Scientist: The target is a bacterial acetyltransferase, with this sequence: MNILYLISKIVKKIHIPAIKNSKIHKSSKICSASHIVNTNIGKYTYIGNSCTVLQARIGNFCSVADNCIIGGASHPIEWGSTSPVFHNKKNVMKKNFSNHTFITGEETVIGSDVWIGNNSLIKSGLHIGNGAIIGMGSVLTKNVGPYEIWAGNPARLIRKRFDEETISMLQKSEWWTYDNTSLKNISTKIHDIKSFTKIL

The starting design is a 75-residue minibinder: DDDEELAALQDYLNEPAAQAFYNKYKDDFEEIYRADPDDPDDAFADWYVHASQNEDFSEDEKAAAVAIYYLYVNR

Modelled complex:
Amino acid sequence: MNILYLISKIVKKIHIPAIKNSKIHKSSKICSASHIVNTNIGKYTYIGNSCTVLQARIGNFCSVADNCIIGGASHPIEWGSTSPVFHNKKNVMKKNFSNHTFITGEETVIGSDVWIGNNSLIKSGLHIGNGAIIGMGSVLTKNVGPYEIWAGNPARLIRKRFDEETISMLQKSEWWTYDNTSLKNISTKIHDIKSFTKIL
Amino acid sequence: DDDEELAALQDYLNEPAAQAFYNKYKDDFEEIYRADPDDPDDAFADWYVHASQNEDFSEDEKAAAVAIYYLYVNR
């Protein structure tokens, strides 16, 4: 009996996440059946079930809900073909008719304290600011500023979470970088934004 | 067929490399079962992700971890 084949059946049955070339802080969690490739993840971030995250940098205290896709390869929409058989890099068909240079993907940068709702699609190479919210089922094709709420297909800005003074105070504090003792201290007011900003 | 799979896993764990892995990490497996005995899959997956990264598990060590876990939850 091929023991490696049996092991692969077990891995599939219990839905262990697939992680490759990634750095995930010990306080963060990758949930079942998610694929994480070429990605760095900060503190107290979770990636929900059945997500695909390719070539990303994700900060602290993020909540990525189930069935999200973040990143992925791009293809040259302005060439005579979008096929990678005309690029200078290896492809799954193991065939190159030419060797023209195309940059197939850019790192997606997600800040800290970001919430990405279920079934969201995030185009590669985007920047999502600290404290942003991406609504369920969104297709995000543009950068998102700090503390902005975006939703829809394609996603649009709905509103900001707070006024600009509050956003500035939160951004300056960088509270998501605090050590655990400091996090415990500020946690007493985190549920009331006016009190919270006074103690940062 | 489940009995045959469990027997094959048990034979695999008798190999010296798998035994060495078990002896090194047996306390971790005990903690996994203690943490959530009603849903140990989640606790194991979390441990597996971090341990395999931190200790740079070989393919044999990855296989041993999965085999040990599966045998314990199906005994």

What is the site like?

Colleague: It is a helix rich in isoleucine and leucine, followed by loops and short strands, with lysines scattered throughout. The binder meets it with helices 1, 3 and 4. All the structures and binding effects we discuss are computed, not measured.

Scientist: The first candidate has aspartate in place of Glu5, isoleucine in place of Ala67 and tryptophan in place of Tyr70. What happens?

Colleague: In helix 1, Glu5 touches target Leu6 and forms a salt bridge with Lys9. In helix 4, Ala67 grazes target Ile7, while Tyr70 rests on Ile10 and hydrogen-bonds to Lys13. The combination is computed to be strongly unfavorable, with no reliable binding pose. Shorter reach or added bulk could be responsible.

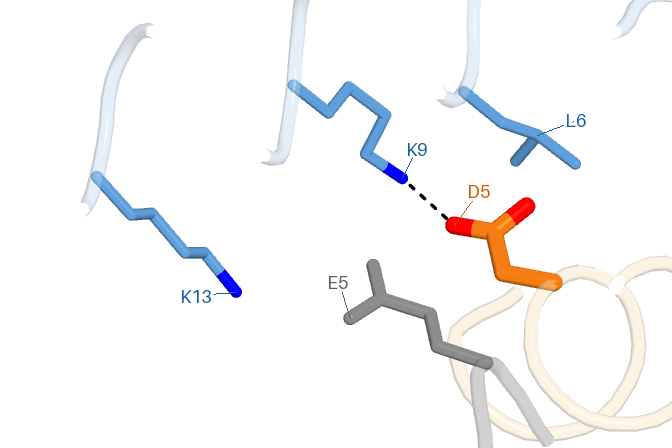
Aspartate (orange) in place of Glu5 (gray), with target Leu6, Lys9 and Lys13 (blue). Only one of the repeated predictions is pictured each time, with dashes for its possible hydrogen bonds; only those that persist from model to model count as bonds in the text.

Scientist: What about arginine in place of Ala8, methionine in place of Leu9 and glutamate in place of Asp46?

Colleague: Ala8 contacts target Met1, Leu9 lies against target Leu6 and Ile10, and Asp46, in helix 3, brushes target Lys29. Together these mutations are computed to be very unfavorable, and the binder's placement becomes uncertain. Disturbed packing along helix 1 is one possibility.

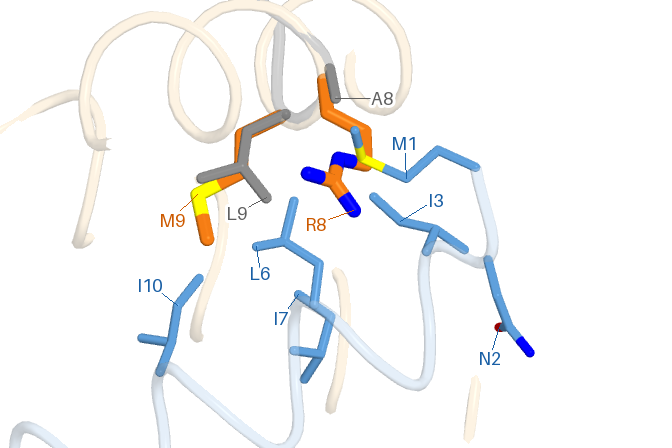
Methionine in place of Leu9 and arginine in place of Ala8, overlaid on the earlier pose near target Met1, Leu6 and Ile10.

Scientist: And alanine in place of Tyr70, alone?

Colleague: That removes the side chain meeting target Ile10 and Lys13, and is computed to be highly unfavorable. No dependable pose remains, suggesting that the ring's packing, its hydrogen bond or both help anchor the binder.

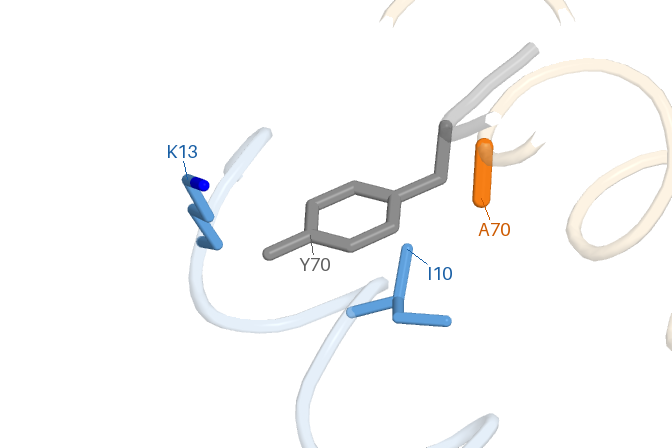
Alanine in place of Tyr70, with target Ile10 and Lys13.

Scientist: How does methionine in place of Asp41 fare?

Colleague: Asp41, in helix 3, sits against target Ile14. The mutation is computed to be strongly unfavorable and leaves the complex poorly defined. Methionine might seem a better partner for isoleucine, so the contact doesn't explain this.

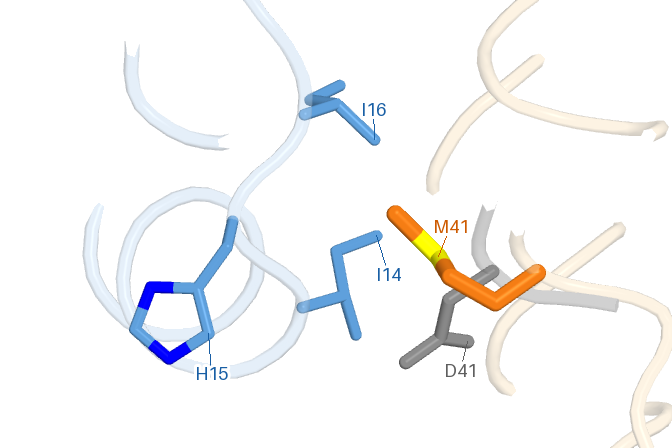
Methionine in place of Asp41, with target Ile14, His15 and Ile16.

Scientist: What does threonine in place of Ala8 do?

Colleague: Ala8 touches target Met1, and this replacement is computed to be about neutral. Threonine contacts target Leu6 instead, perhaps an even trade. The starting design remains the incumbent, the best so far, on which each candidate is built.

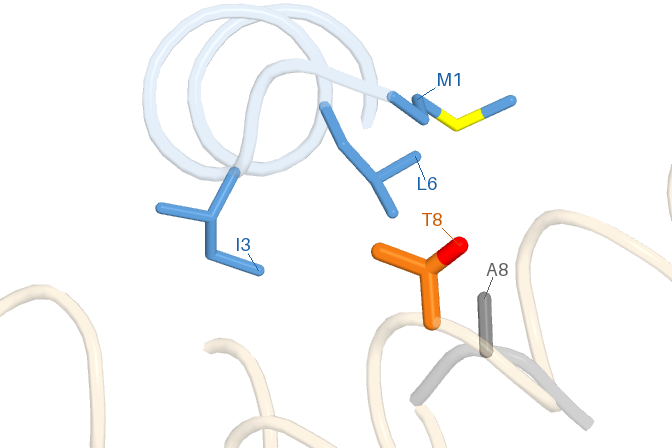
Threonine in place of Ala8, with target Met1, Ile3 and Leu6.

Scientist: Suppose there is isoleucine in place of Ala8, asparagine in place of Asp42 and tryptophan in place of His50.

Colleague: Ala8 meets target Met1. In helix 3, Asp42 forms a salt bridge with target Lys29, while His50 leans on target Lys26 and hydrogen-bonds to the backbone of Ser28. This candidate is computed to be very unfavorable, with no trustworthy pose. Losing those polar links may matter, but no mutation is isolated.

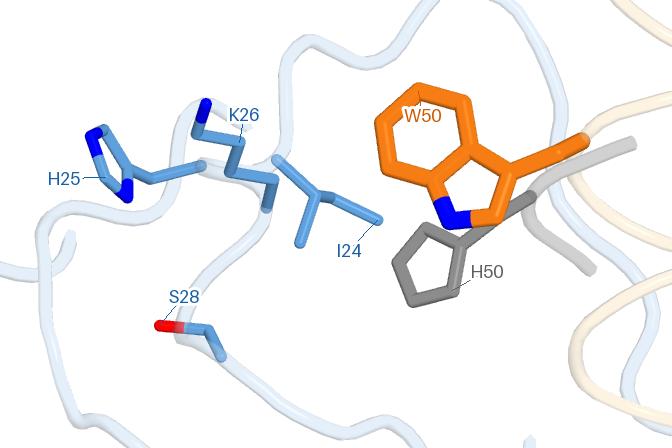
Tryptophan in place of His50, with target Ile24, His25, Lys26 and Ser28.

Scientist: What about arginine in place of Ala45?

Colleague: Ala45, in helix 3, only just reaches target Pro17. Arginine is computed to be favorable, and this candidate becomes the incumbent. Arg45 hydrogen-bonds to the backbone of target Ile14 and lies against Ile16, Pro17 and Ser32, while binder Val49 gains contact with target Ile30. The long side chain probably fills unused space, with its tip donating to a backbone carbonyl.

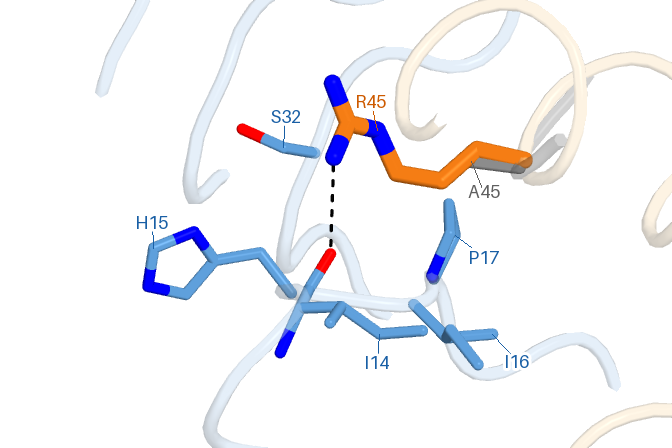
Arginine in place of Ala45, with target Ile14, Ile16, Pro17 and Ser32.

Scientist: And proline in place of Asp42, methionine in place of Phe44 and serine in place of Tyr70?

Colleague: Asp42 pairs with target Lys29, Phe44 covers target Ile14 and Ile16, and Tyr70 meets target Ile10 and Lys13. Replacing them is computed to be highly unfavorable, and no clear pose emerges. Given the alanine result, losing Tyr70 might suffice, though proline can also disturb a helix.

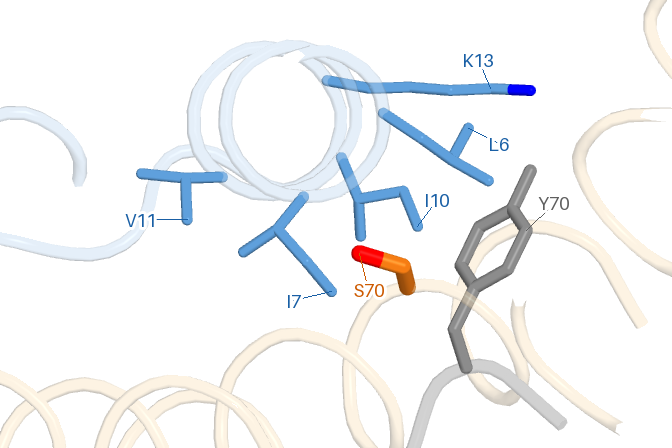
Serine in place of Tyr70, overlaid on the earlier pose near target Ile10 and Lys13.

Scientist: What happens with threonine in place of His50?

Colleague: His50 engages target Lys26 and the Ser28 backbone. Threonine is computed to be unfavorable by a wide margin. It merely grazes Lys26, the hydrogen bond disappears, and binder Val49 loses target Ile30. A new salt bridge from binder Asp46 to target Lys29 doesn't compensate. Threonine is probably too short to do histidine's job.

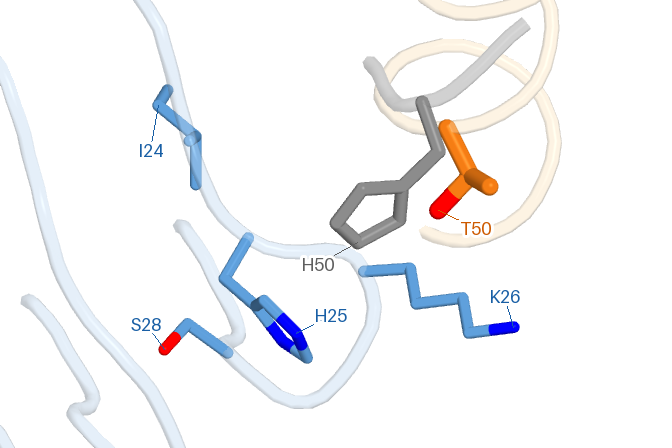
Threonine in place of His50, with target Ile24, His25, Lys26 and Ser28.

Scientist: Consider tyrosine in place of Asp42, methionine in place of Val49 and histidine in place of Ala63.

Colleague: Asp42 pairs with target Lys29, Val49 nestles against target Pro17, Ile19 and Ile30, and Ala63, in helix 4, touches target Ile7. The set is computed to be strongly unfavorable, with no convincing placement. Every replacement is larger, so crowding is plausible, as is the loss of the salt bridge.

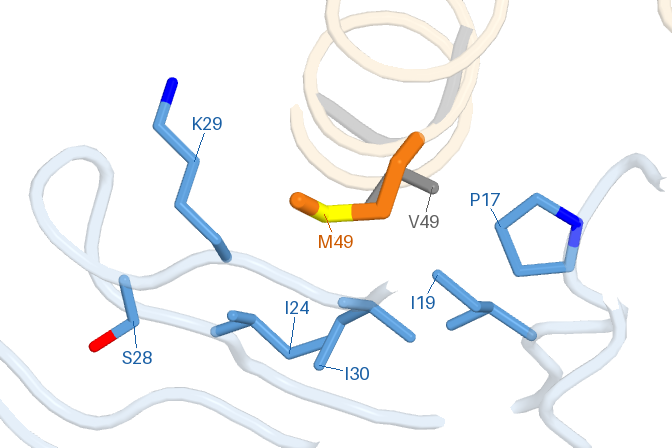
Methionine in place of Val49, with target Pro17, Ile19 and Ile30.

Scientist: How about glutamate in place of Asp60?

Colleague: Asp60, in helix 4, has no lasting contact with the target. The mutation is computed to be essentially neutral and isn't kept. Glutamate preserves the charge and also stays clear, which probably explains it.

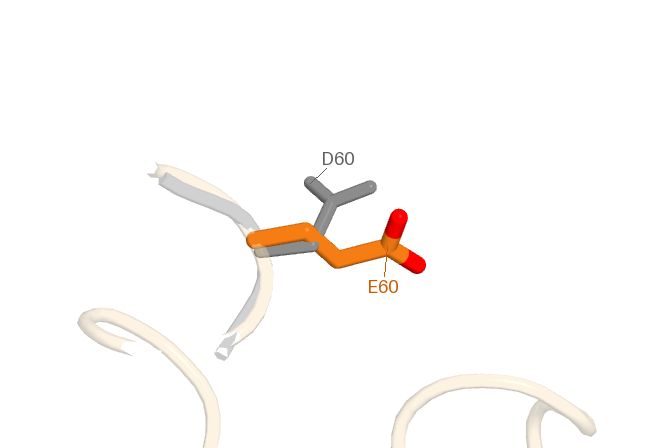
Glutamate in place of Asp60, with no target residue close enough to draw.

Scientist: And glutamate in place of Asn54?

Colleague: Asn54, in helix 3, makes no consistent target contact. This mutation is computed to be favorable and joins Arg45 in the incumbent. Glu54 only brushes target Lys26, while binder Val49 and Gln53 lose packing against target Ile30 and Ile24, respectively. The contacts don't explain the gain, though attraction to nearby lysines might.

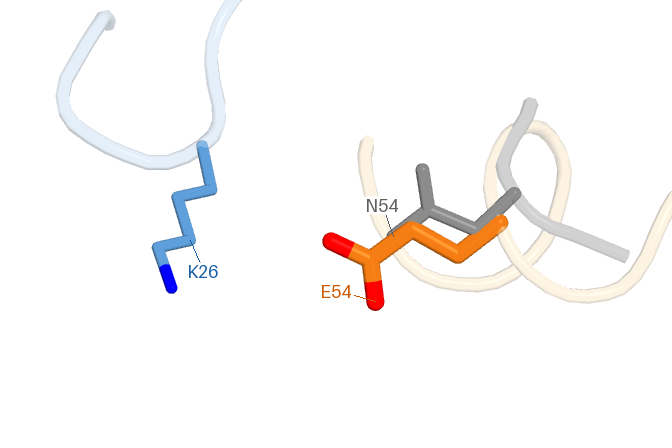
Glutamate in place of Asn54, with target Lys26.

Scientist: What of methionine in place of Ala8, histidine in place of Ala18 and asparagine in place of Ala63?

Colleague: Ala8 touches target Met1, Ala18 sits off the interface in helix 2, and Ala63 meets target Ile7. Together the mutations are computed to be favorable, and all are carried forward. Met8 spreads across target Asn2, Ile3 and Leu6, His18 makes no regular contact, and Asn63 keeps target Ile7, which binder Tyr12 now also reaches. Broader packing by helix 1 may help, but no single mutation can take the credit.

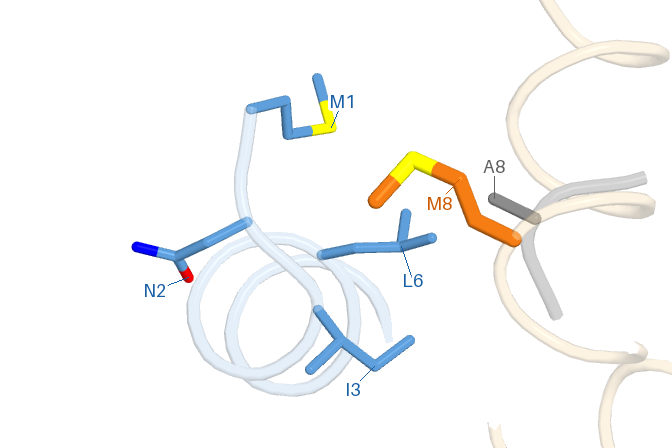
Methionine in place of Ala8, with target Met1, Asn2, Ile3 and Leu6.

Scientist: What does phenylalanine in place of Tyr12 do?

Colleague: Tyr12 rests on target Ile3 and Ile7. Removing its hydroxyl is computed to make little difference, so the incumbent stays. Phenylalanine keeps the same contacts, suggesting that the ring supplies the packing.

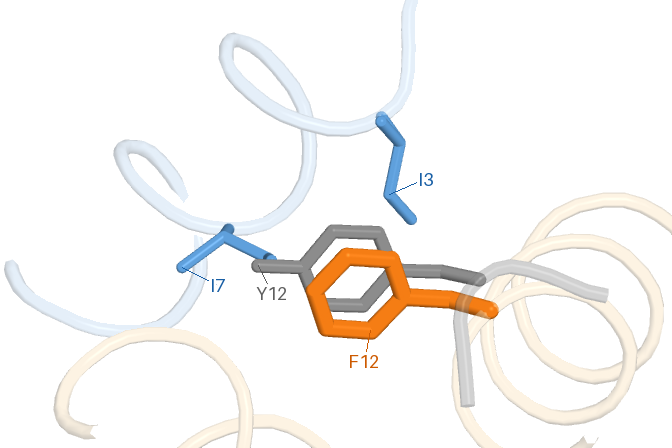
Phenylalanine in place of Tyr12, with target Ile3 and Ile7.

Scientist: And alanine in place of Glu30?

Colleague: Glu30, in helix 2, has no regular partner on the target. The change is computed to be about neutral and isn't adopted. Alanine finds no partner either, so this position probably contributes little.

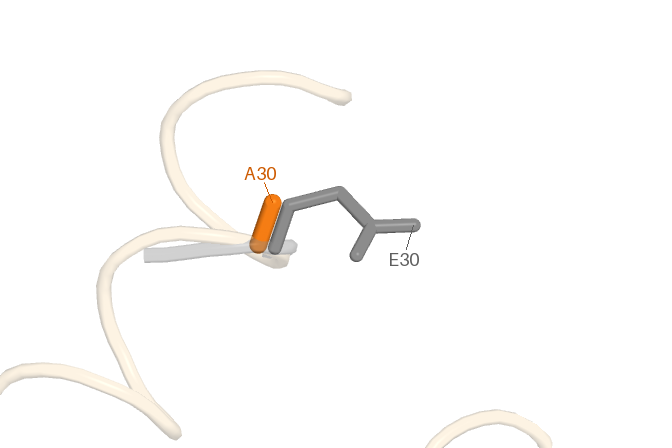
Alanine in place of Glu30, with no target residue close enough to draw.

Scientist: How about glutamate in place of Leu9, glutamate in place of Gln53 and serine in place of Val66?

Colleague: Leu9 contacts target Leu6 and Ile10. Gln53 lies along target Lys23 and Ile24, hydrogen-bonding to the latter's backbone. Val66, in helix 4, fits against target Ile7, Ile10 and Val11. This candidate is computed to be very unfavorable and has no reliable pose. Polar groups facing the hydrophobic helix are a likely cause, since burying them sacrifices their interactions with water.

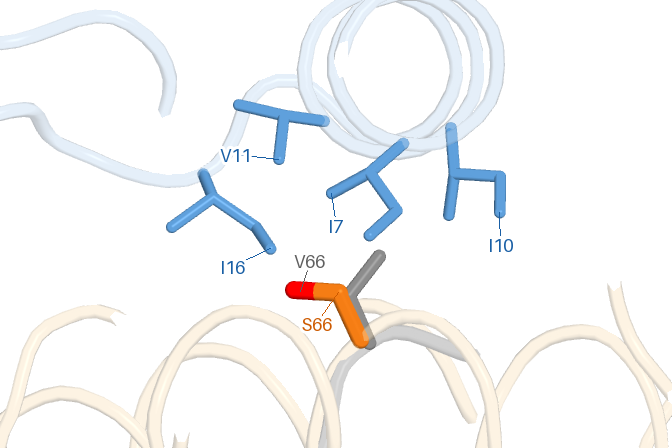
Serine in place of Val66, with target Ile7, Ile10 and Val11.

Scientist: What happens with asparagine in place of Glu54?

Colleague: Glu54 lightly touches target Lys26. The reversal is computed to be unfavorable, so glutamate stays. Asparagine makes no persistent contact, and the result again fits a benefit from negative charge here.

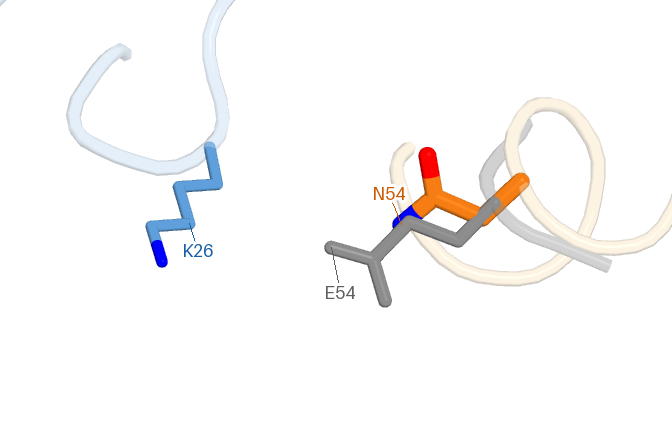
Asparagine in place of Glu54, with target Lys26.

Scientist: And lysine in place of Ala51?

Colleague: Ala51 is in helix 3 but doesn't consistently touch the target. Lysine is computed to be roughly neutral, leaving the incumbent unchanged. It forms no stable contact either, perhaps because it points toward solvent.

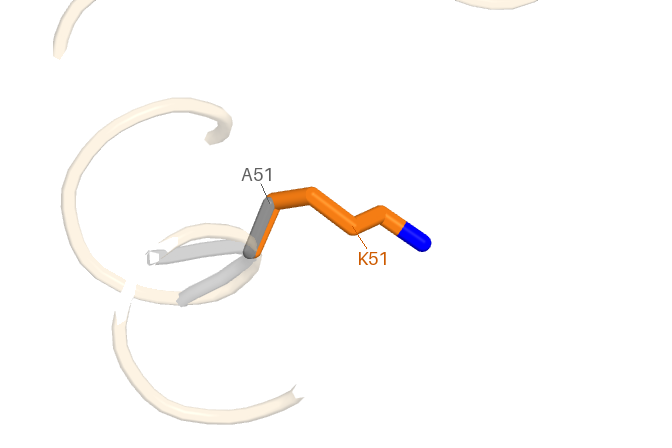
Lysine in place of Ala51, with no target residue close enough to draw.

Scientist: Which design is best overall?

Colleague: The one carrying Met8, His18, Arg45, Glu54 and Asn63. It is computed to be far more favorable than the start, with a confidently predicted interface. Its sequence is: DDDEELAMLQDYLNEPAHQAFYNKYKDDFEEIYRADPDDPDDAFRDWYVHASQEEDFSEDEKNAAVAIYYLYVNR

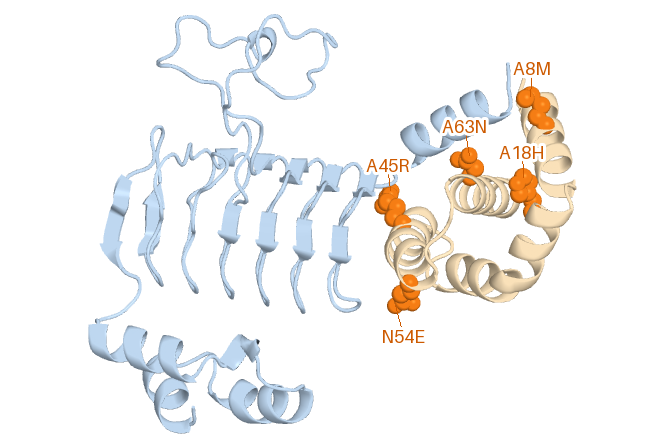
The final complex, with the target pale blue, the binder pale orange and side chains that differ from the start as orange spheres.

Scientist: So what does this target want from a binder?

Colleague: The predictions favor hydrophobic cover for its helix and the adjoining loop, supplied by binder Met8, Leu9, Phe44, Tyr48, Val49, Val66, Tyr69 and an aromatic ring at position 12. Most of that rests on contacts and combined mutations. Single mutations give firmer support for keeping Tyr70, Asp41 and His50, and for the long arginine at 45.

They also favor side chains that reach the target's backbone with hydrogen bonds, as Arg45, His50 and Gln53 do, and acids near its lysines. Binder Glu5 and Asp42 form salt bridges, while Glu54 seems to help with little direct contact.

They argue against small side chains at 50 or 70, methionine at 41 and, less directly, polar residues at 9 and 66. The mutations at 30, 51 and 60, which lack lasting contacts, leave predicted binding about the same.